Scientist: The target is a DUF3617 domain-containing protein from Crenobacter: MRALIPALFAAALAPAAYAAPTMQPGLWEITTEVTVPGHPGPIPPMRVEQCFTAEQLAKTEHPLPQMQGCTLDDSRRDGDITRWRMHCDNKQGRMSAQGEIRYGPNSYSGGASFTQTVDGKPMTLTHRYQAKRVGVCPKP

The starting nanobody, numbered sequentially rather than by an antibody scheme, is: QVQLQESGGGLVQAGGSLRLSCAASGNIFILYYVGWYRQAPGKEREFVAAINKDGEATYADSVKGRFTISRDNAKNTVYLQMNSLKPEDTAVYYCASLRYPYWGQGTQVTVSS

Predicted complex (target, then binder):
Amino acid sequence: MRALIPALFAAALAPAAYAAPTMQPGLWEITTEVTVPGHPGPIPPMRVEQCFTAEQLAKTEHPLPQMQGCTLDDSRRDGDITRWRMHCDNKQGRMSAQGEIRYGPNSYSGGASFTQTVDGKPMTLTHRYQAKRVGVCPKP
Amino acid sequence: QVQLQESGGGLVQAGGSLRLSCAASGNIFILYYVGWYRQAPGKEREFVAAINKDGEATYADSVKGRFTISRDNAKNTVYLQMNSLKPEDTAVYYCASLRYPYWGQGTQVTVSS
């Protein structure tokens, strides 16, 4: 008389591994607020719509500033947050920039600072970003 | 290659007017968010005015009511209309992209008393 003990396979339900946060493709509305030194009042925000295709997002993990004469010095991802640093050298002179952005599938938020030396003194321009996915990309 | 070019500076009597232009070449989106700054001799650059792509503007208190910032998207150009000019408005005037921080090379404005 042999009692077969059914092996309880605890199927470890692998937790649905939350894929590293990435932007979903689509039409995004991006709001940029700019803070400038020496201005006490608000500067009206800029709102733009931008299409991000799956192909574009596959080539980069996240949108970065597209500026001529720039080199990405560092880009590090910690969970949903990407931190980056770059420097630029062009006809306007030298600029350093850094940013920190929290990415999600349907939104991102964060900021960047851009520092130039103007007349021997640092001048820093600060951006704050808020973006949300608002639909599908328009057809050409 | 993206470049900003100011024009329209010059010598004017107090109470006079000038219109500055900021034209962009290359990427037309550089003018989506534009600021005008000025720098008098021995002073730091100071904010004058800004305009977004929808034509919403803000001004420094020192120029409000006298200066008007505007845009012509078809010409890829931003303007600064300067009226009731004062000697203290004497400076080099710079346009700058605030979306992609690029500076123009500046244009001199001199207001004689």
């Amino acid at each position: 008389m042999r009692a077969l003990i059914p092996a309880l396979f605890a199927a470890a339900l692998a937790p649905a591994a939350y894929a590293a946060p990435t932007m979903q493709p689509g039409l995004w509305e991006i709001t940029t607020e700019v803070t400038v030194p020496g201005h006490p009042g608000p500067i009206p925000p800029m709102r733009v719509e931008q299409c991000f295709t799956a192909e574009q997002l596959a080539k980069t993990e996240h949108p970065l500033p597209q500026m001529q004469g720039c080199t990405l010095d560092d880009s590090r991802r910690d969970g949903d947050i990407t931190r980056w640093r770059m420097h630029c050298d062009n006809k306007q002179g030298r600029m350093s920039a850094q940013g920190e952005i929290r990415y999600g599938p349907n939104s991102y938020s964060g900021g960047a600072s851009f520092t130039q030396t103007v007349d021997g003194k640092p001048m820093t321009l600060t951006h704050r970003y808020q973006a949300k996915r608002v639909g599908v990309c328009p057809k050409p | 290659q993206v470049q900003l070019q100011e024009s329209g500076g010059g010598l004017v009597q107090a109470g006079g007017s000038l219109r500055l232009s900021c034209a962009a070449s290359g990427n037309i989106f550089i003018l989506y968010y534009v600021g005008w700054y000025r720098q008098a001799p021995g002073k730091e650059r100071e904010f004058v005015a800004a305009i977004n792509k929808d034509g919403e503007a803000t001004y420094a208190d020192s120029v409000k009511g006298r200066f008007t910032i505007s845009r012509d998207n078809a010409k890829n150009t931003v303007y600064l209309q300067m009226n009731s000019l004062k000697p203290e408005d004497t400076a080099v005037y710079y346009c700058a992209s605030l979306r992609y921080p690029y500076w123009g090379q500046g244009t001199q404005v001199t207001v004689s008393s």

How does it sit?

Colleague: Every structure and outcome here comes from computation, not measurement. Its CDR1 and CDR2 lie along target I43 to V48, while CDR3 meets a greasy patch around target M95, F114 and L125. The framework contributes too, including a salt bridge from E44 to target K121. Each candidate is compared with the reference, the best design so far.

Scientist: Y100 in CDR3 rests on target M67. Assume Y100F were introduced. Is binding predicted to drop?

Colleague: No, it's predicted to stay level, so the reference stands. Phenylalanine keeps that contact, suggesting the hydroxyl adds little.

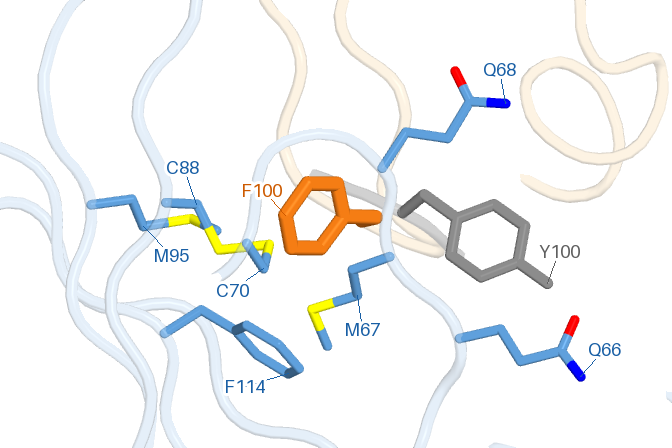
Y100F near target M67 and F114, with the old side chain gray, the new one orange and target residues blue. In every panel, a dashed line is a polar contact in that particular model; the text goes by what most predictions agree on, which may be fewer bonds.

Scientist: Y33 in CDR1 touches target V34, I43 and M46 and hydrogen-bonds to the backbone of I43 and P44. L98 in CDR3 contacts target V34, L125 and the H127 backbone. Would Y33T/L98I beat the reference?

Colleague: Probably not; it's predicted to fall far short, with no reliable placement. Both new residues branch close to the backbone and may fit poorly, but either could be responsible.

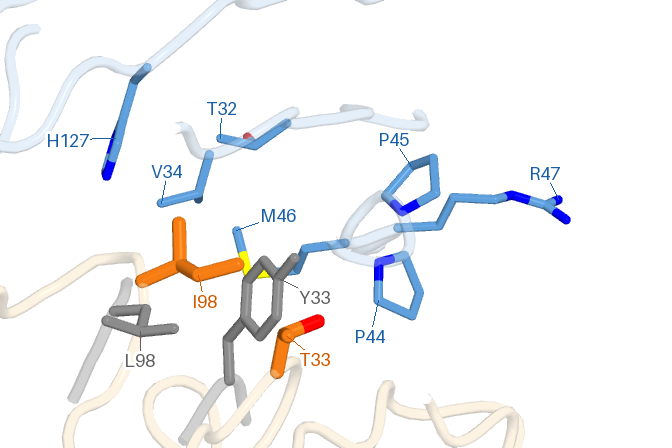
Y33T/L98I near target V34, M46 and H127.

Scientist: L31 in CDR1 has no lasting target contact, while Y33 sits as before. Evaluate L31R/Y33L: better, worse or equivalent?

Colleague: A better predicted binder, and the new reference. L33 keeps the packing on target V34, I43 and M46 without tyrosine's hydrogen bonds, and R31 still makes no consistent contact. Binder Y37 gains a hydrogen bond to the target P37 backbone, and the bond to target H127 passes from L98 to R99. Leucine may suit this nonpolar spot, though neither edit is isolated.

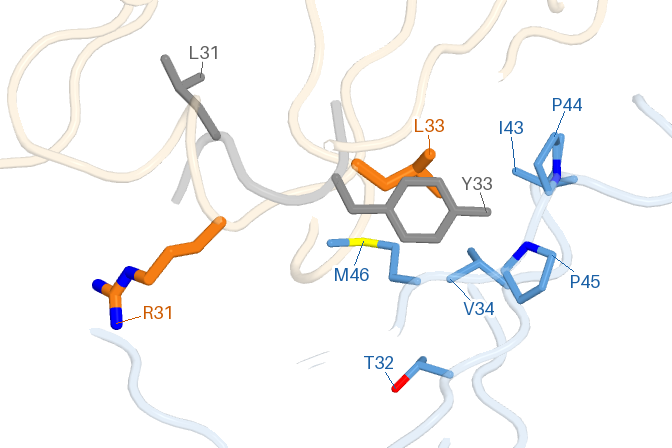
L31R/Y33L near target V34, I43 and M46.

Scientist: In CDR3, L98 now touches target V36 and L125, and P101 touches target M95 and F114. Can L98F/P101A be regarded as beneficial?

Colleague: No, it's predicted to be detrimental, so we leave it. F98 keeps leucine's partners and adds a backbone bond to target H127. A101 touches target F114 and L125 but not M95, and binder W103 loses its backbone bond to target Q92. Alanine may be too small, though the edits come together.

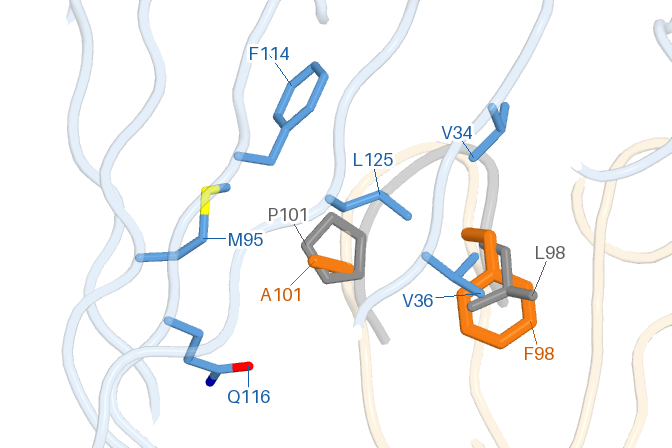
L98F/P101A near target V36, M95, F114 and L125.

Scientist: In CDR2, A57 grazes target P44, and T58 lies against target I43 and P44. With A57K/T58Y, is binding predicted to drop?

Colleague: Yes, sharply, and the pair is discarded. The complex has no dependable model. These larger side chains might crowd the target loop, but that is a guess.

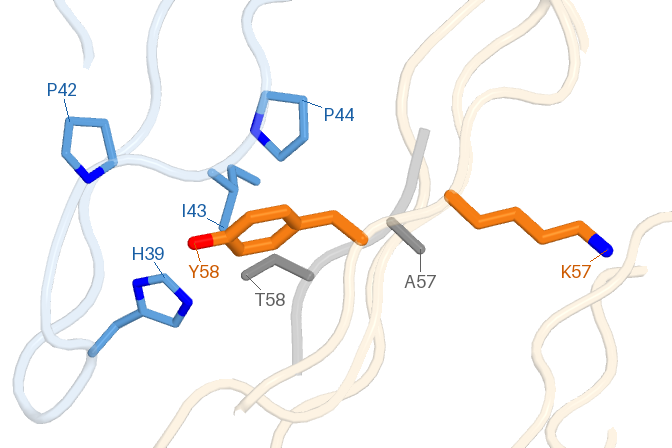
A57K/T58Y near target H39, I43 and P44.

Scientist: Back to P101, against target M95 and F114. Assuming P101F were built, would it beat the reference?

Colleague: Most likely, yes; it's predicted to bind better and becomes the reference. F101 spans target P37, M95, Q116, M123 and L125. A large nonpolar ring plausibly fills this patch better than proline, outweighing the lost salt bridge between binder R45 and target D119.

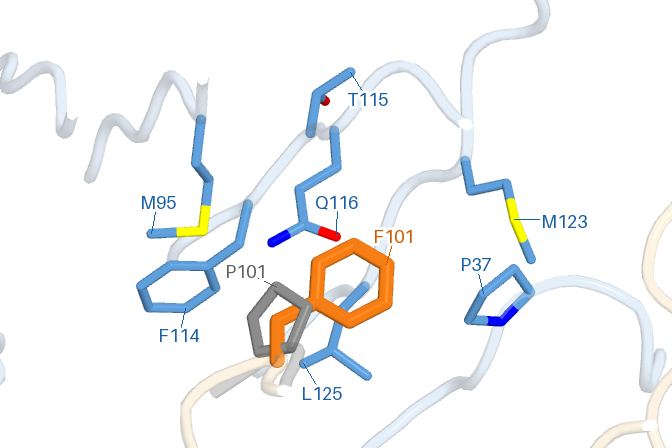
P101F near target P37, M95, Q116, M123 and L125.

Scientist: L98 now leans on target V36. How would you rate L98Q?

Colleague: A far worse predicted binder, with no trustworthy pose, so it isn't kept. A polar amide probably sits badly in these greasy surroundings.

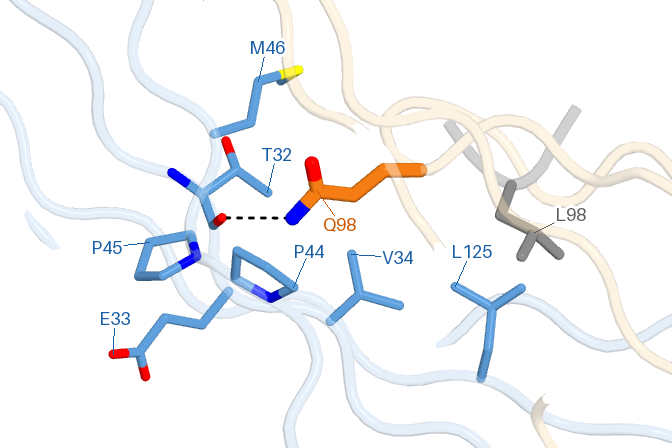
L98Q near target V34, M46 and L125.

Scientist: Y32 in CDR1 contacts target M46, and E56 in CDR2 contacts target P44. Does Y32L/E56D help?

Colleague: No, it's predicted to be inconsequential, and the reference stays. L32 only brushes target M46, while D56 still meets P44. Neither the ring nor the longer acid seems essential.

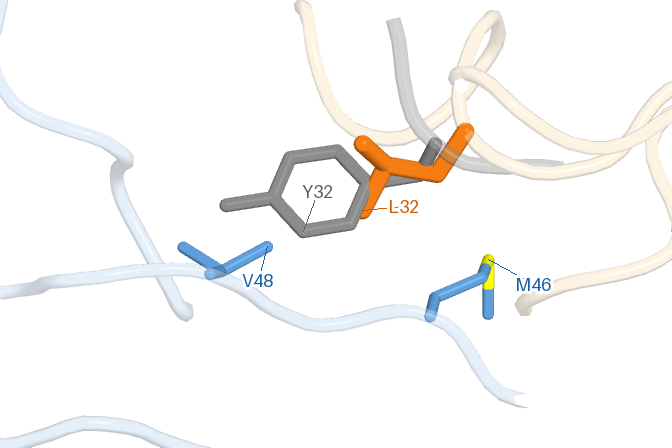
The Y32L edit near target M46 and V48.

Scientist: K53 in CDR2 touches target M46 and V48 and bonds to the R47 backbone. T58 now touches target H39 and I43. Assume K53N/T58S. Is binding predicted to drop?

Colleague: No, it should hold level, leaving the reference unchanged. N53 keeps target M46 and the R47 bond but loses V48. S58 hydrogen-bonds to target H39 and still touches I43. Gains and losses may cancel.

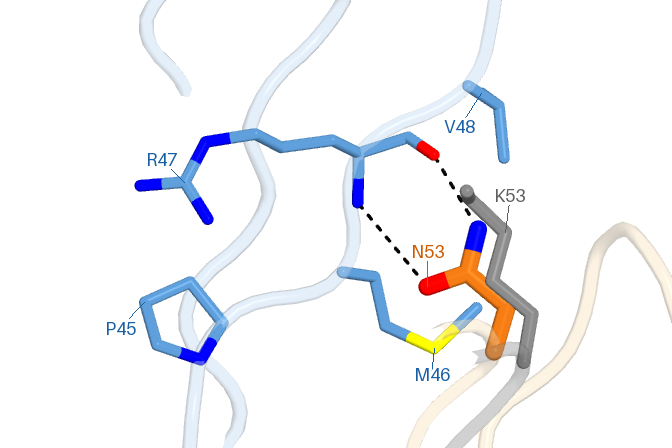
The K53N edit near target M46, R47 and V48.

Scientist: Y100 now sits against target P65 and M67. Would Y100T beat the reference?

Colleague: Probably not; they're predicted to be even, so tyrosine stays. T100 keeps target M67 and trades P65 for M95 and F114. Apparently this position doesn't need a ring.

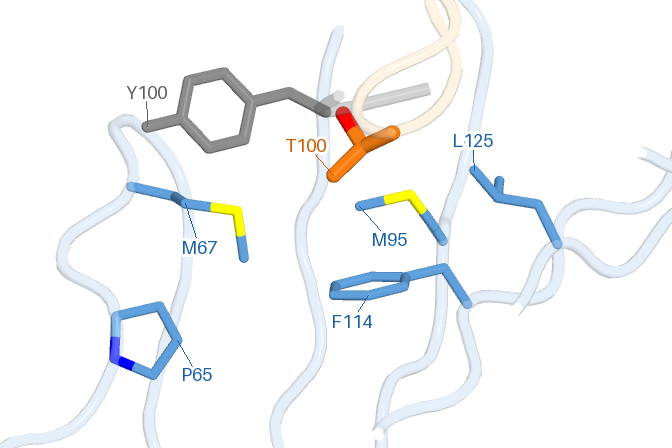
Y100T near target P65, M67, M95 and F114.

Scientist: Evaluate L98E, replacing the leucine on target V36.

Colleague: A far worse binder in the predictions, and set aside. No convincing pose emerges. Burying a charge among nonpolar residues is probably costly, consistent with the glutamine result.

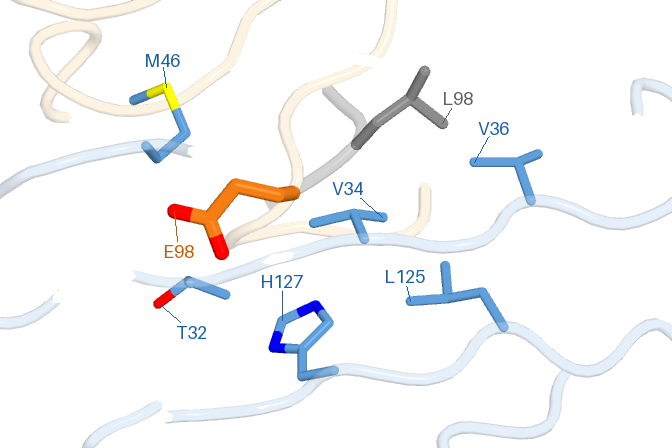
L98E near target V34, V36 and L125.

Scientist: F101 covers the patch around target M95, M123 and L125, and Y102 beside it touches target Q92. Is F101H/Y102L beneficial?

Colleague: No, it's predicted to be harmful, and we pass on it. H101 shifts toward target M67, F114 and H127, bonding to Q116 through the backbone but leaving P37 and M123. L102 only skims target N90 and Q92, and binder Y37 loses its hold on target P37. Either the more polar ring or the lost tyrosine could be the cause.

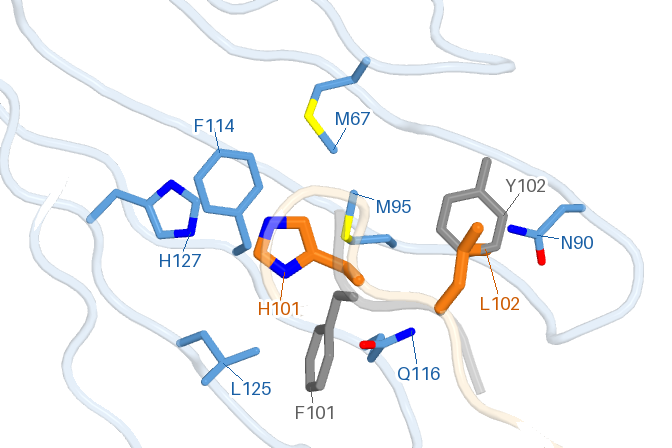
F101H/Y102L near target N90, M95, F114 and Q116.

Scientist: K53 lies along target M46 to V48, and R99 in CDR3 bonds to target H127 through the backbone. Would K53N/R99T lower predicted binding?

Colleague: No, it's predicted to stay level, and the reference holds. N53 makes no stable contact this time, while T99 keeps the backbone bond. Neither positive charge appears necessary.

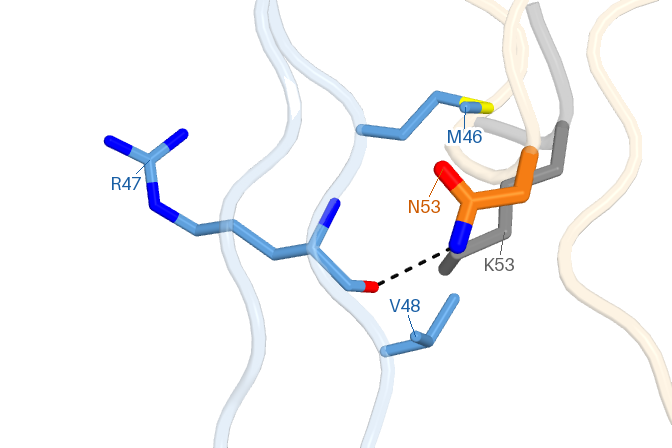
The K53N edit beside target M46, R47 and V48.

Scientist: Y32 rests on target M46, and Y100 on target P65 and M67. Would Y32L/Y100T outdo the reference?

Colleague: Probably not; a tie is predicted, so nothing carries forward. Again L32 grazes target M46, and T100 meets target M67, M95 and F114. Both rings seem dispensable, even together.

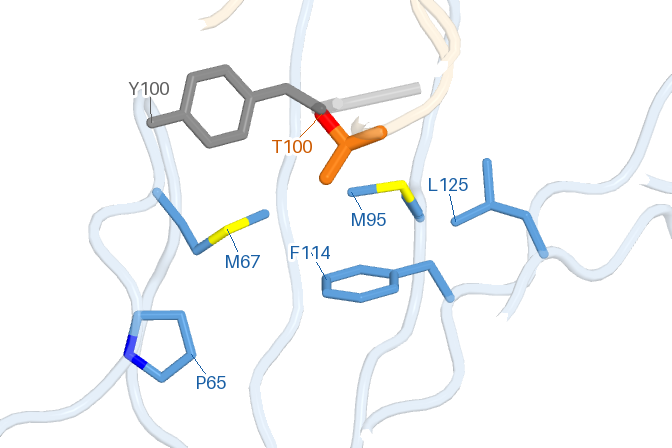
The Y100T edit beside target P65, M67, M95 and F114.

Scientist: Take L98F alone, at the contact with target V36: better, worse or equivalent?

Colleague: Predicted equivalent, so leucine remains. F98 keeps target V36, adds L125 and forms a backbone bond to H127. Another large hydrophobic residue apparently serves. That points toward P101A in the earlier pair's decline, although the reference has changed since.

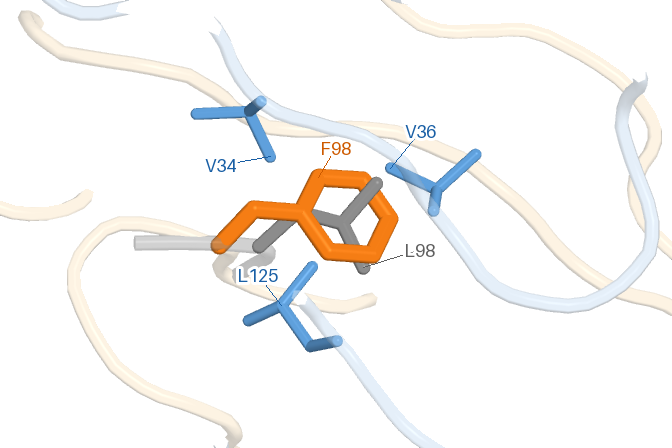
L98F near target V34, V36 and L125.

Scientist: T58 contacts target H39 and I43. Can T58N be considered beneficial?

Colleague: No, it's predicted to weaken binding and isn't adopted. N58 touches the same residues, so the contacts don't explain the decline.

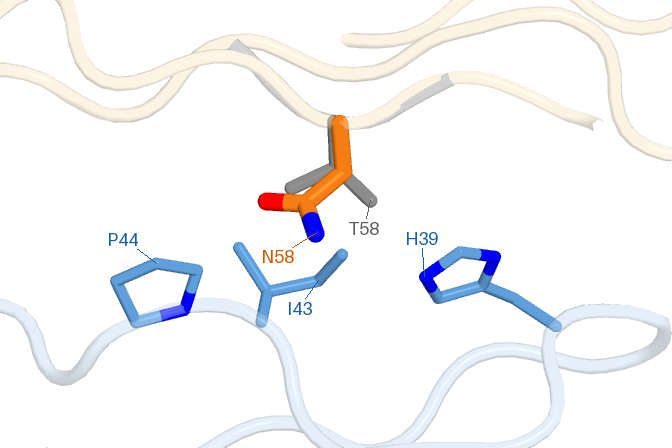
T58N near target H39, I43 and P44.

Scientist: Which design comes out best?

Colleague: The one carrying L31R/Y33L/P101F, predicted to bind far better than the start, with a confidently modelled interface: QVQLQESGGGLVQAGGSLRLSCAASGNIFIRYLVGWYRQAPGKEREFVAAINKDGEATYADSVKGRFTISRDNAKNTVYLQMNSLKPEDTAVYYCASLRYFYWGQGTQVTVSS

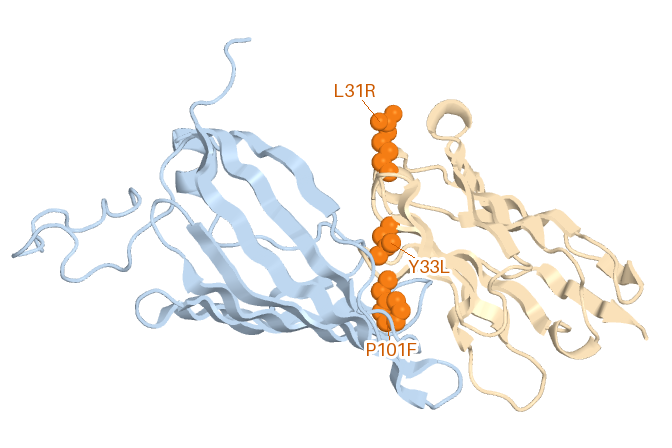
The final complex, with the target pale blue, the binder pale orange and side chains differing from the start as orange spheres.

Scientist: What does this target want from a binder?

Colleague: The predictions favor hydrophobic packing: phenylalanine at binder 101 over target M95, M123 and L125, and leucine or phenylalanine at 98 against target V36. Leucine at 33, introduced alongside R31, fits against target V34, I43 and M46. At 58, threonine works, as does serine when paired with K53N.

Framework Y37, Q39, E44, R45, F47 and W103 also carry the modelled interface, though no candidate edits them. Binder positions 32, 53, 56, 99 and 100 accept the substitutions tried without predicted gain. The predictions argue most strongly against glutamine or glutamate at 98 and the pairs Y33T/L98I and A57K/T58Y, and also against T58N, L98F/P101A and F101H/Y102L.